The target was the acyl carrier protein of Nannocystis.

Target sequence: MTEAEIARTIHAYYLASYPHLGRTLEYDTDLLNEWFVDSLGIVQTVQFLEDTFAIDVARADIQVDNFHSVRALAAYVRRKLG

Starting binder sequence: SKRDEVFFEAILYILPVLEAIKEAGSEEAYEELKEADEEFYEAFREADDFTDEELEELLEEFEEILEEILEEAEQ

Here is the predicted structure of the unmutated complex.
């Protein structure tokens, strides 16, 4: 899968998971401070990534640099898929 | 930032607690985890002017709540 295809998949996941926000989600939108993804929401993100892309998300990878936006998550997944 | 570090440290603490709750099969404990996380996140968002020490205290309080939830679920 290309990084662009990965990003579209993650973007759709967040729109479906947070319909109550009533606004568009951009790939660079800050998921933690602007899209209000809480700690449990990040845990659910990890489960989604592992199930959807068949990757293993290491505990050390669960950090803001990888999880702050759809674009960051897509880049992370692309790297894990090798 | 210290805020990001605290937020992601909370996530790392939630992971094993959630796994234990699932193994115990306790829907009640899962709902308590959700409520505790919502309260933590709300307090976290209002903590713009917290010192590093105050942020660590917020995290410690959250971790204590999670431990209590886990203990109840395992009984």
């Amino acid at each position: 899968m290309t990084e662009a295809e990965i990003a579209r998949t993650i973007h759709a996941y967040y729109l479906a998971s947070y319909p109550h926000l009533g606004r568009t989600l951009e790939y660079d939108t800050d998921l933690l401070n602007e899209w209000f993804v809480d700690s449990l929401g990040i845990v659910q993100t990890v489960q989604f990534l592992e199930d959807t892309f068949a990757i293993d998300v290491a505990r050390a990878d669960i950090q803001v640099d990888n999880f702050h936006s759809v674009r960051a998550l897509a880049a992370y997944v692309r790297r894990k898929l090798g | 930032s210290k805020r990001d570090e605290v937020f992601f440290e909370a996530i790392l603490y939630i992971l094993p607690v959630l796994e234990a709750i699932k193994e115990a099969g306790s829907e009640e404990a899962y709902e308590e985890l959700k409520e505790a996380d919502e309260e933590f996140y709300e307090a976290f968002r209002e903590a713009d002017d917290f010192t590093d020490e105050e942020l660590e205290e917020l995290l410690e309080e959250f971790e204590e709540i999670l431990e209590e939830i886990l203990e109840e679920a395992e009984q």

All structures, and the effect of every substitution, were inferred by computation rather than measured.

## Variant 1: D37Y

Versus the starting design, which served as the reference, the D37Y variant was predicted to be the weaker binder. Asp37, on the binder's second helix, had packed against target Ser39 and Leu40 and hydrogen bonded to the Leu40 backbone, despite the nearby negative charge of target Asp38. With tyrosine, the binder could not be placed reliably on the target. A small hydrogen bond acceptor may have mattered more here than relief from charge repulsion.

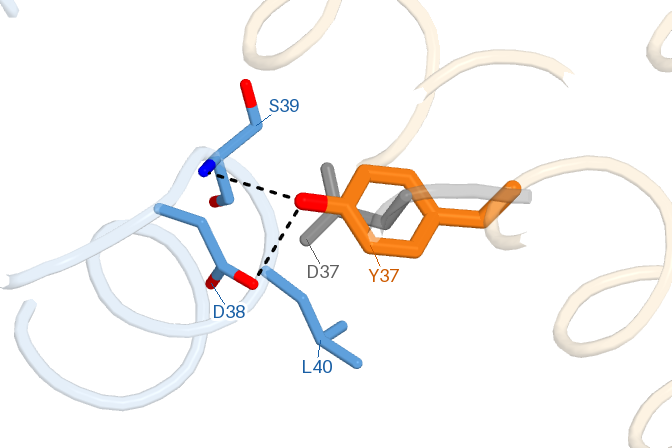
D37Y is shown with the old side chain in gray, the new one in orange, and target Asp38, Ser39 and Leu40 in blue. Throughout, dashed lines are the polar contacts of just the one model drawn; only those that persist from model to model count as bonds in the text.

## Variant 2: K22Q

In predicted binding, the K22Q variant was improved. Lys22, on the binder's first helix, had only grazed target Gln47, whereas glutamine hydrogen bonded to it, a pairing that suits two amides able both to donate and to accept. Elsewhere, binder Ile11 gained packing against target Val43 and binder Tyr30 a hydrogen bond to target Gln44, while binder Asp37 stopped packing against target Ser39. The benefit may therefore have been spread across the interface. This variant became the reference.

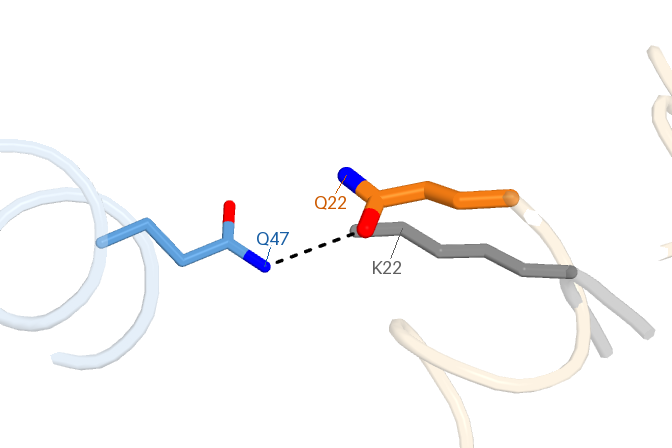
K22Q is shown beside target Gln47.

## Variant 3: F44H

When F44H was applied to the binder, computed binding went down. Neither phenylalanine nor histidine at this second-helix position touched the target consistently, so direct contacts did not explain the result. Binder Asp37 came against target Asp38 and lost a hydrogen bond it had made to target Ser39 in the reference, hinting at an indirect effect.

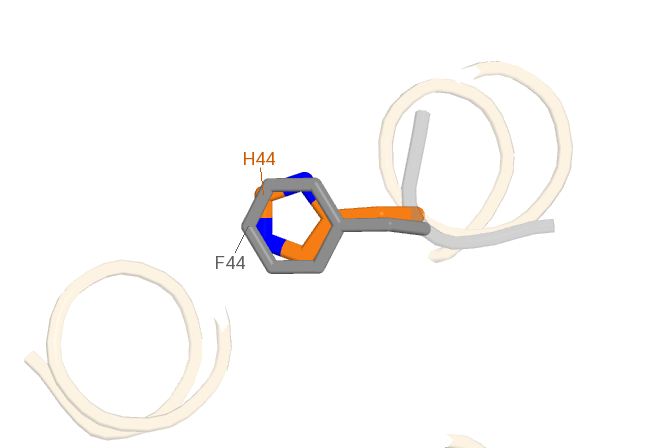
F44H is shown with no target residue near enough to draw.

## Variant 4: R45Y

Compared with the reference, R45Y was expected to bind more weakly. Arg45, on the binder's second helix, had rested against target Phe36, which tyrosine only brushed. Aromatic rings can pack well together, but the flexible arginine probably reached this one more easily. Binder Asp37 also lost its hydrogen bond to target Ser39.

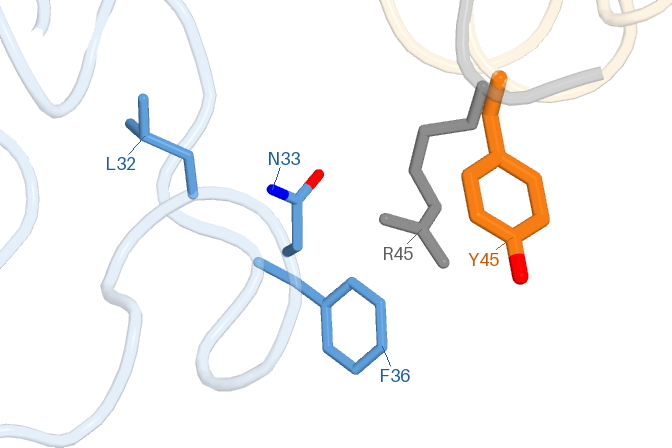
R45Y is shown with target Leu32, Asn33 and Phe36.

## Variant 5: L18I

Modelled binding was impaired in the L18I variant. Both side chains packed against target Val43 from the first helix, but their neighbours changed: binder Ile11 lost contact with target Val43, and binder Ile14 with target Leu40 and Val43, although binder Tyr41 gained target Val37. Isoleucine branches closer to the backbone than leucine, and that difference in shape may have loosened the hydrophobic cluster.

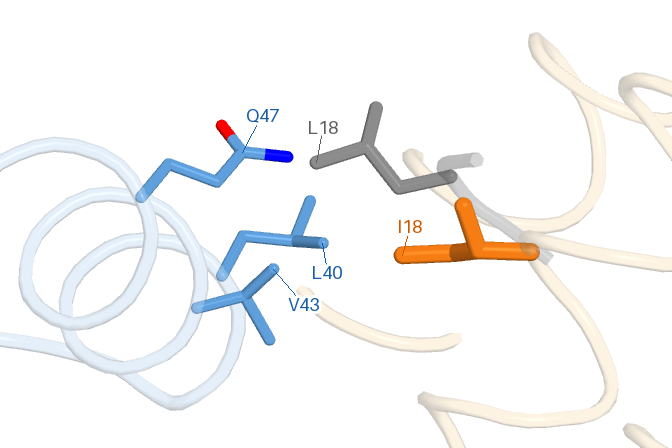
L18I is shown with target Leu40, Val43 and Gln47.

## Variant 6: Y41R

With Y41R in the binder, predicted binding fell sharply. Tyr41, on the binder's second helix, had lain against target Phe36 and Asp38. Arginine kept the Asp38 contact and formed a salt bridge there, but lost Phe36. Binder Asp37 also traded its hydrogen bond to target Ser39 for contact with Asp38. The charge pair apparently could not replace aromatic packing, perhaps because charged groups pay heavily for shedding water.

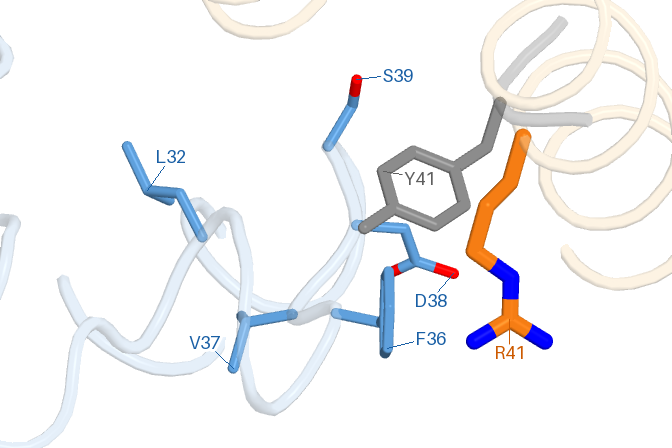
Y41R is shown with target Leu32, Phe36, Val37, Asp38 and Ser39.

## Variant 7: I11M

Against the reference, I11M was predicted to be a much weaker binder. Ile11, on the binder's first helix, had sat against target Ser39, Ile42 and Val43. Methionine kept these partners and reached target Ile62. Binder Lys34 and Asp37 gained packing too, while binder Gln22 lost its hydrogen bond to target Gln47. The longer side chain may have crowded the site and shifted the helix, so extra contacts need not have meant a better fit.

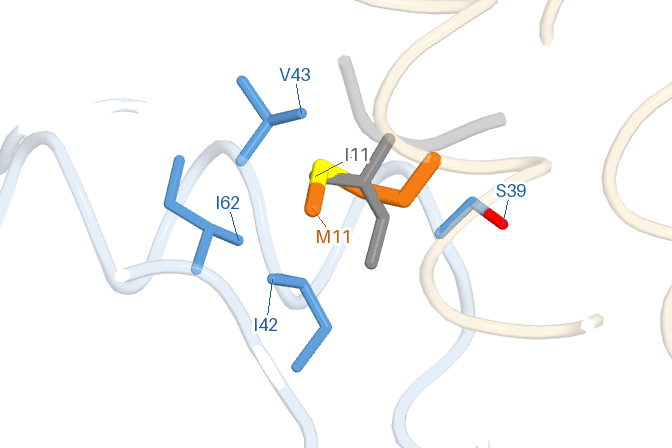
I11M is shown with target Ser39, Ile42, Val43 and Ile62.

## Variant 8: D4L

In computed binding, the D4L variant was impaired. Asp4, near the start of the binder's first helix, had scarcely reached target Val64, and leucine packed against it, as suits two nonpolar residues. However, binder Phe7 lost target Leu32 and binder Arg45 lost target Phe36, while binder Tyr41 and Arg45 picked up target Trp35. This rearrangement seemed to outweigh the local gain.

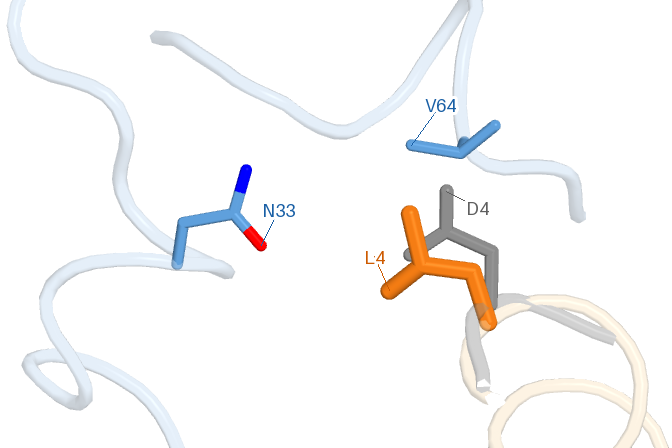
D4L is shown with target Asn33 and Val64.

## Variant 9: I14Q

When I14Q was applied, predicted binding stayed about flat. Ile14, on the binder's first helix, had packed against target Ser39, Leu40 and Val43. Glutamine still touched Leu40 and Val43 and formed a hydrogen bond to Ser39, which plausibly offset its lower hydrophobicity. The reference kept isoleucine.

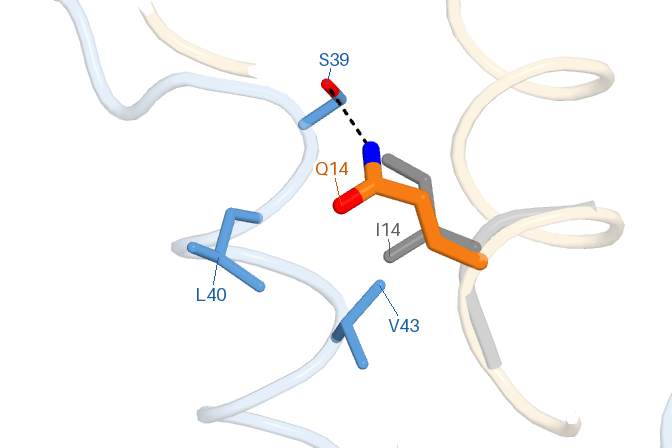
I14Q is shown with target Ser39, Leu40 and Val43.

## Variant 10: L15A

Relative to the reference, L15A was modelled as the weaker binder. Leu15, on the binder's first helix, had contacted target Val43 and Arg59, but alanine reached only Val43. Binder Ile11 gained target Ile62, and binder Asp37 lost its hydrogen bond to target Ser39. A methyl group was probably too short to cover this part of the surface.

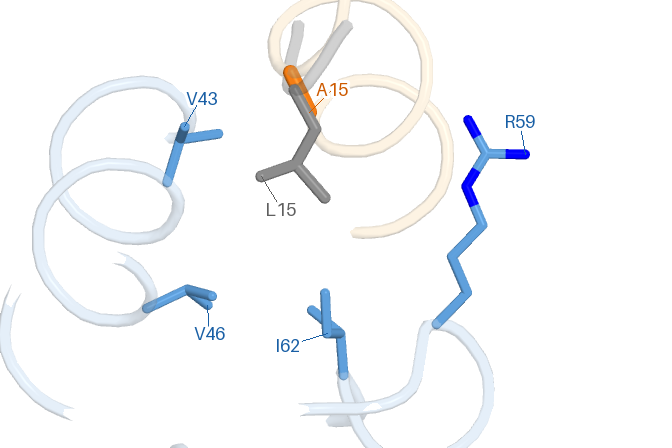
L15A is shown with target Val43, Val46, Arg59 and Ile62.

## Variant 11: L18A

Predicted binding was severely impaired in the L18A variant. Alanine lost the contact that binder Leu18 had made with target Val43, and binder Ile11 and Ile14 came away from that valine as well. The hydrogen bond from binder Tyr30 to target Gln44 disappeared, though binder Lys34 gained target Leu40. Together with L18I, this suggested that both the size and the shape of leucine supported the surrounding packing.

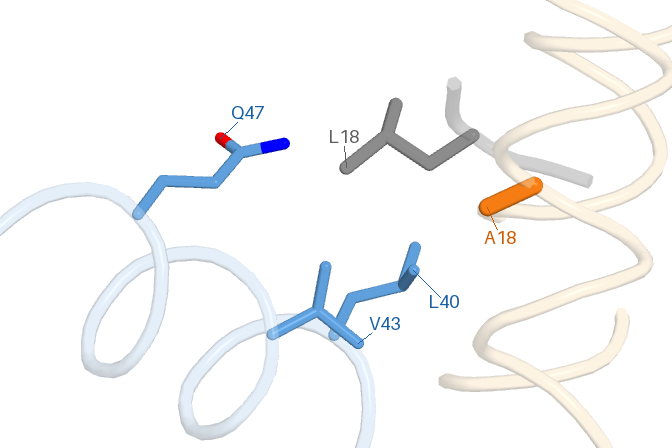
L18A is shown with target Leu40, Val43 and Gln47.

## Variant 12: R45F

With R45F applied, expected binding went down. Binder Arg45 had leaned on target Phe36, whereas phenylalanine found no lasting partner. Binder Lys34 and Asp37 gained some packing, but Asp37 no longer hydrogen bonded to target Ser39. As with tyrosine, a rigid ring seemed a poor substitute for the reach of arginine.

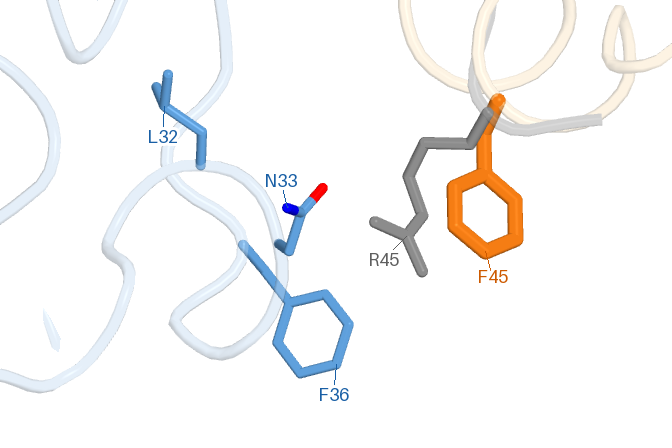
R45F is shown with target Leu32, Asn33 and Phe36.

## Variant 13: F8L

Versus the reference, F8L was computed to be the weaker binder. Phe8, on the binder's first helix, had nestled among target Leu32, Ile62, Gln63, Val64 and Phe67. Leucine retained only Ile62. Hydrophobicity alone appeared insufficient at this largely nonpolar patch, which the broad aromatic ring covered more fully.

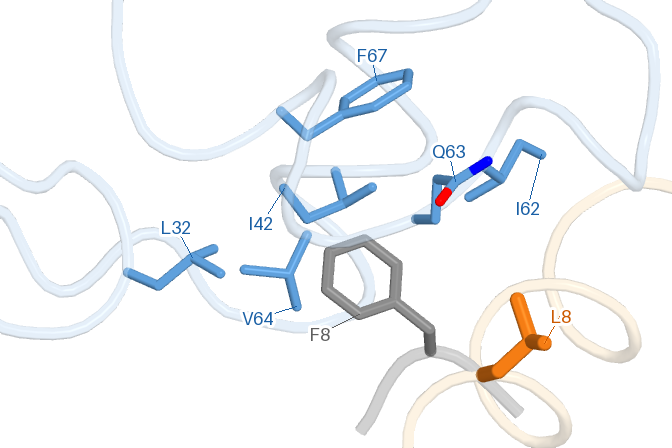
F8L is shown with target Leu32, Ile42, Ile62, Gln63, Val64 and Phe67.

## Variant 14: D37K

Modelled binding was greatly impaired in the D37K variant. Binder Asp37 had hydrogen bonded to target Ser39 and the backbone of target Leu40, and with lysine no dependable binding arrangement emerged. A positive charge might seem attractive beside target Asp38, but lysine cannot accept a hydrogen bond from a backbone amide. Both substitutions at this position pointed to the value of a short acceptor at the start of the target helix.

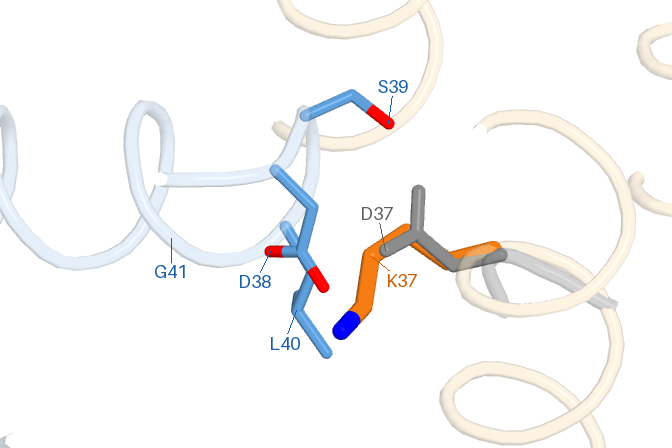
The D37K variant is overlaid on the earlier design's pose, with target Asp38, Ser39, Leu40 and Gly41.

## Variant 15: L15R

When L15R was applied, predicted binding went up. Binder Leu15 had touched target Val43 and Arg59. Arginine kept Val43, exchanged Arg59 for target Ile62, formed a salt bridge with target Glu50 and hydrogen bonded to the backbone of target Val57. Its aliphatic stem probably supplied packing that alanine had lacked, while its charged tip reached polar partners unavailable to leucine. This variant, carrying K22Q and L15R, became the reference.

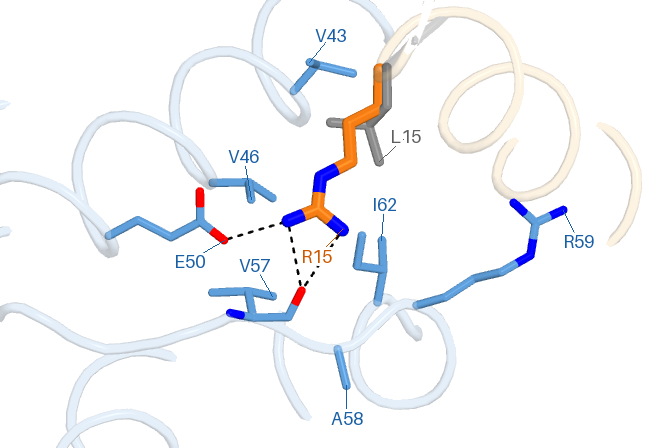
L15R is shown with nearby target residues, including Val43, Glu50, Val57, Arg59 and Ile62.

## Variant 16: E9A

Compared with the new reference, E9A was predicted to be about an equally good binder. Neither glutamate nor alanine at this first-helix position made a persistent target contact, consistent with a side chain that contributed little to the interface. The substitution was not carried forward.

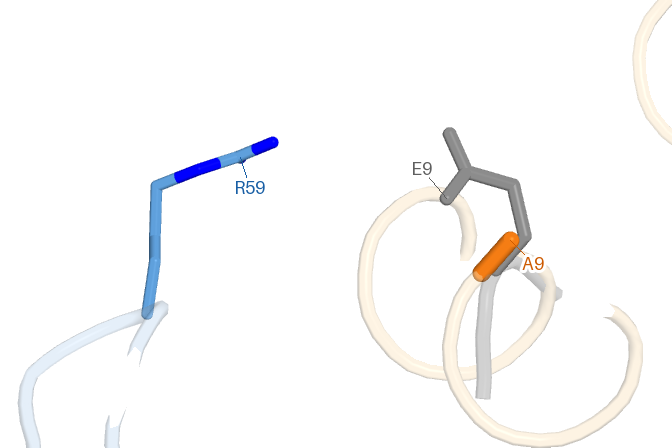
E9A is shown with target Arg59.

## Variant 17: I11V

Computed binding was improved in the I11V variant. Like binder Ile11, valine packed against target Ser39, Ile42 and Val43, and it added Ile62. Binder Phe7 gained a backbone hydrogen bond to target Ser39, while binder Asp37 lost its bond to that serine and came against target Asp38. Methionine had also reached Ile62, so that contact alone could not explain the gain. More likely, the smaller valine let the helix settle more snugly. The substitution was kept.

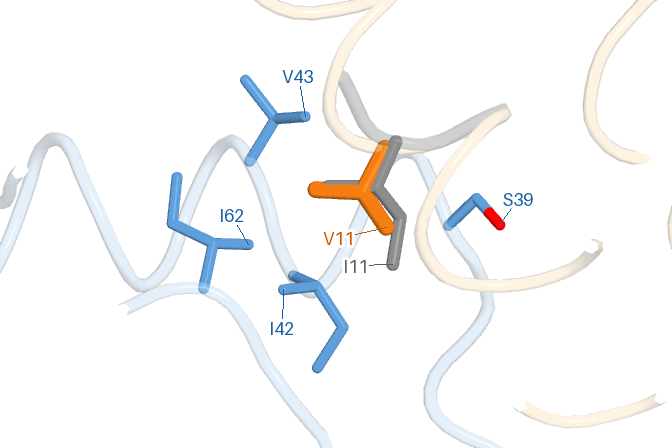
I11V is shown with target Ser39, Ile42, Val43 and Ile62.

## What the predictions favored

The best design combined K22Q, L15R and I11V, and was predicted to bind far better than the starting design, with a confidently modelled interface.

Final binder sequence: SKRDEVFFEAVLYIRPVLEAIQEAGSEEAYEELKEADEEFYEAFREADDFTDEELEELLEEFEEILEEILEEAEQ

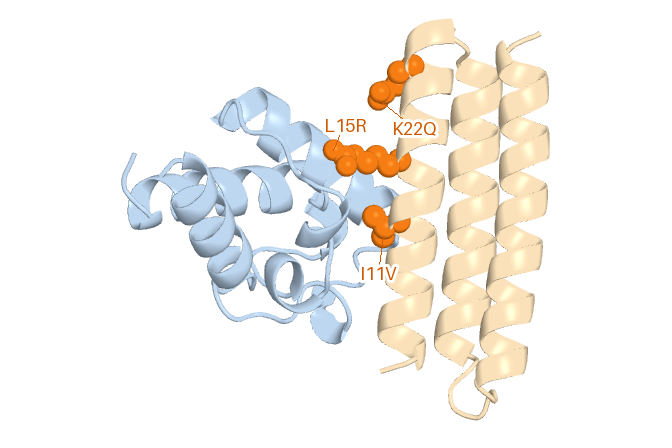
The whole final complex is shown with the target in pale blue, the binder in pale orange, and the side chains that differ from the start as orange spheres.

On the binder's first helix, the predictions favored closely fitted nonpolar side chains: aromatic Phe8 against the target patch around Leu32 and Phe67, small Val11 against target Ile42 and Val43, and Leu18 against target Val43. Binder Phe7 and Leu12 added packing but were never varied. Longer polar residues were favored where they found partners, with binder Arg15 reaching target Glu50 and the Val57 backbone, and binder Gln22 meeting target Gln47. Binder position 14 tolerated glutamine, and position 9 alanine.

On the second helix, the predictions favored binder Asp37 as a short acceptor for the target Leu40 backbone, and binder Tyr41 and Arg45 against target Phe36. They disfavored a longer side chain at binder position 11, smaller ones at 8, 15 and 18, isoleucine at 18, tyrosine or lysine at 37, histidine at 44 and aromatic rings at 45. They also disfavored new contacts gained at the expense of existing aromatic packing, as with leucine at 4 and arginine at 41.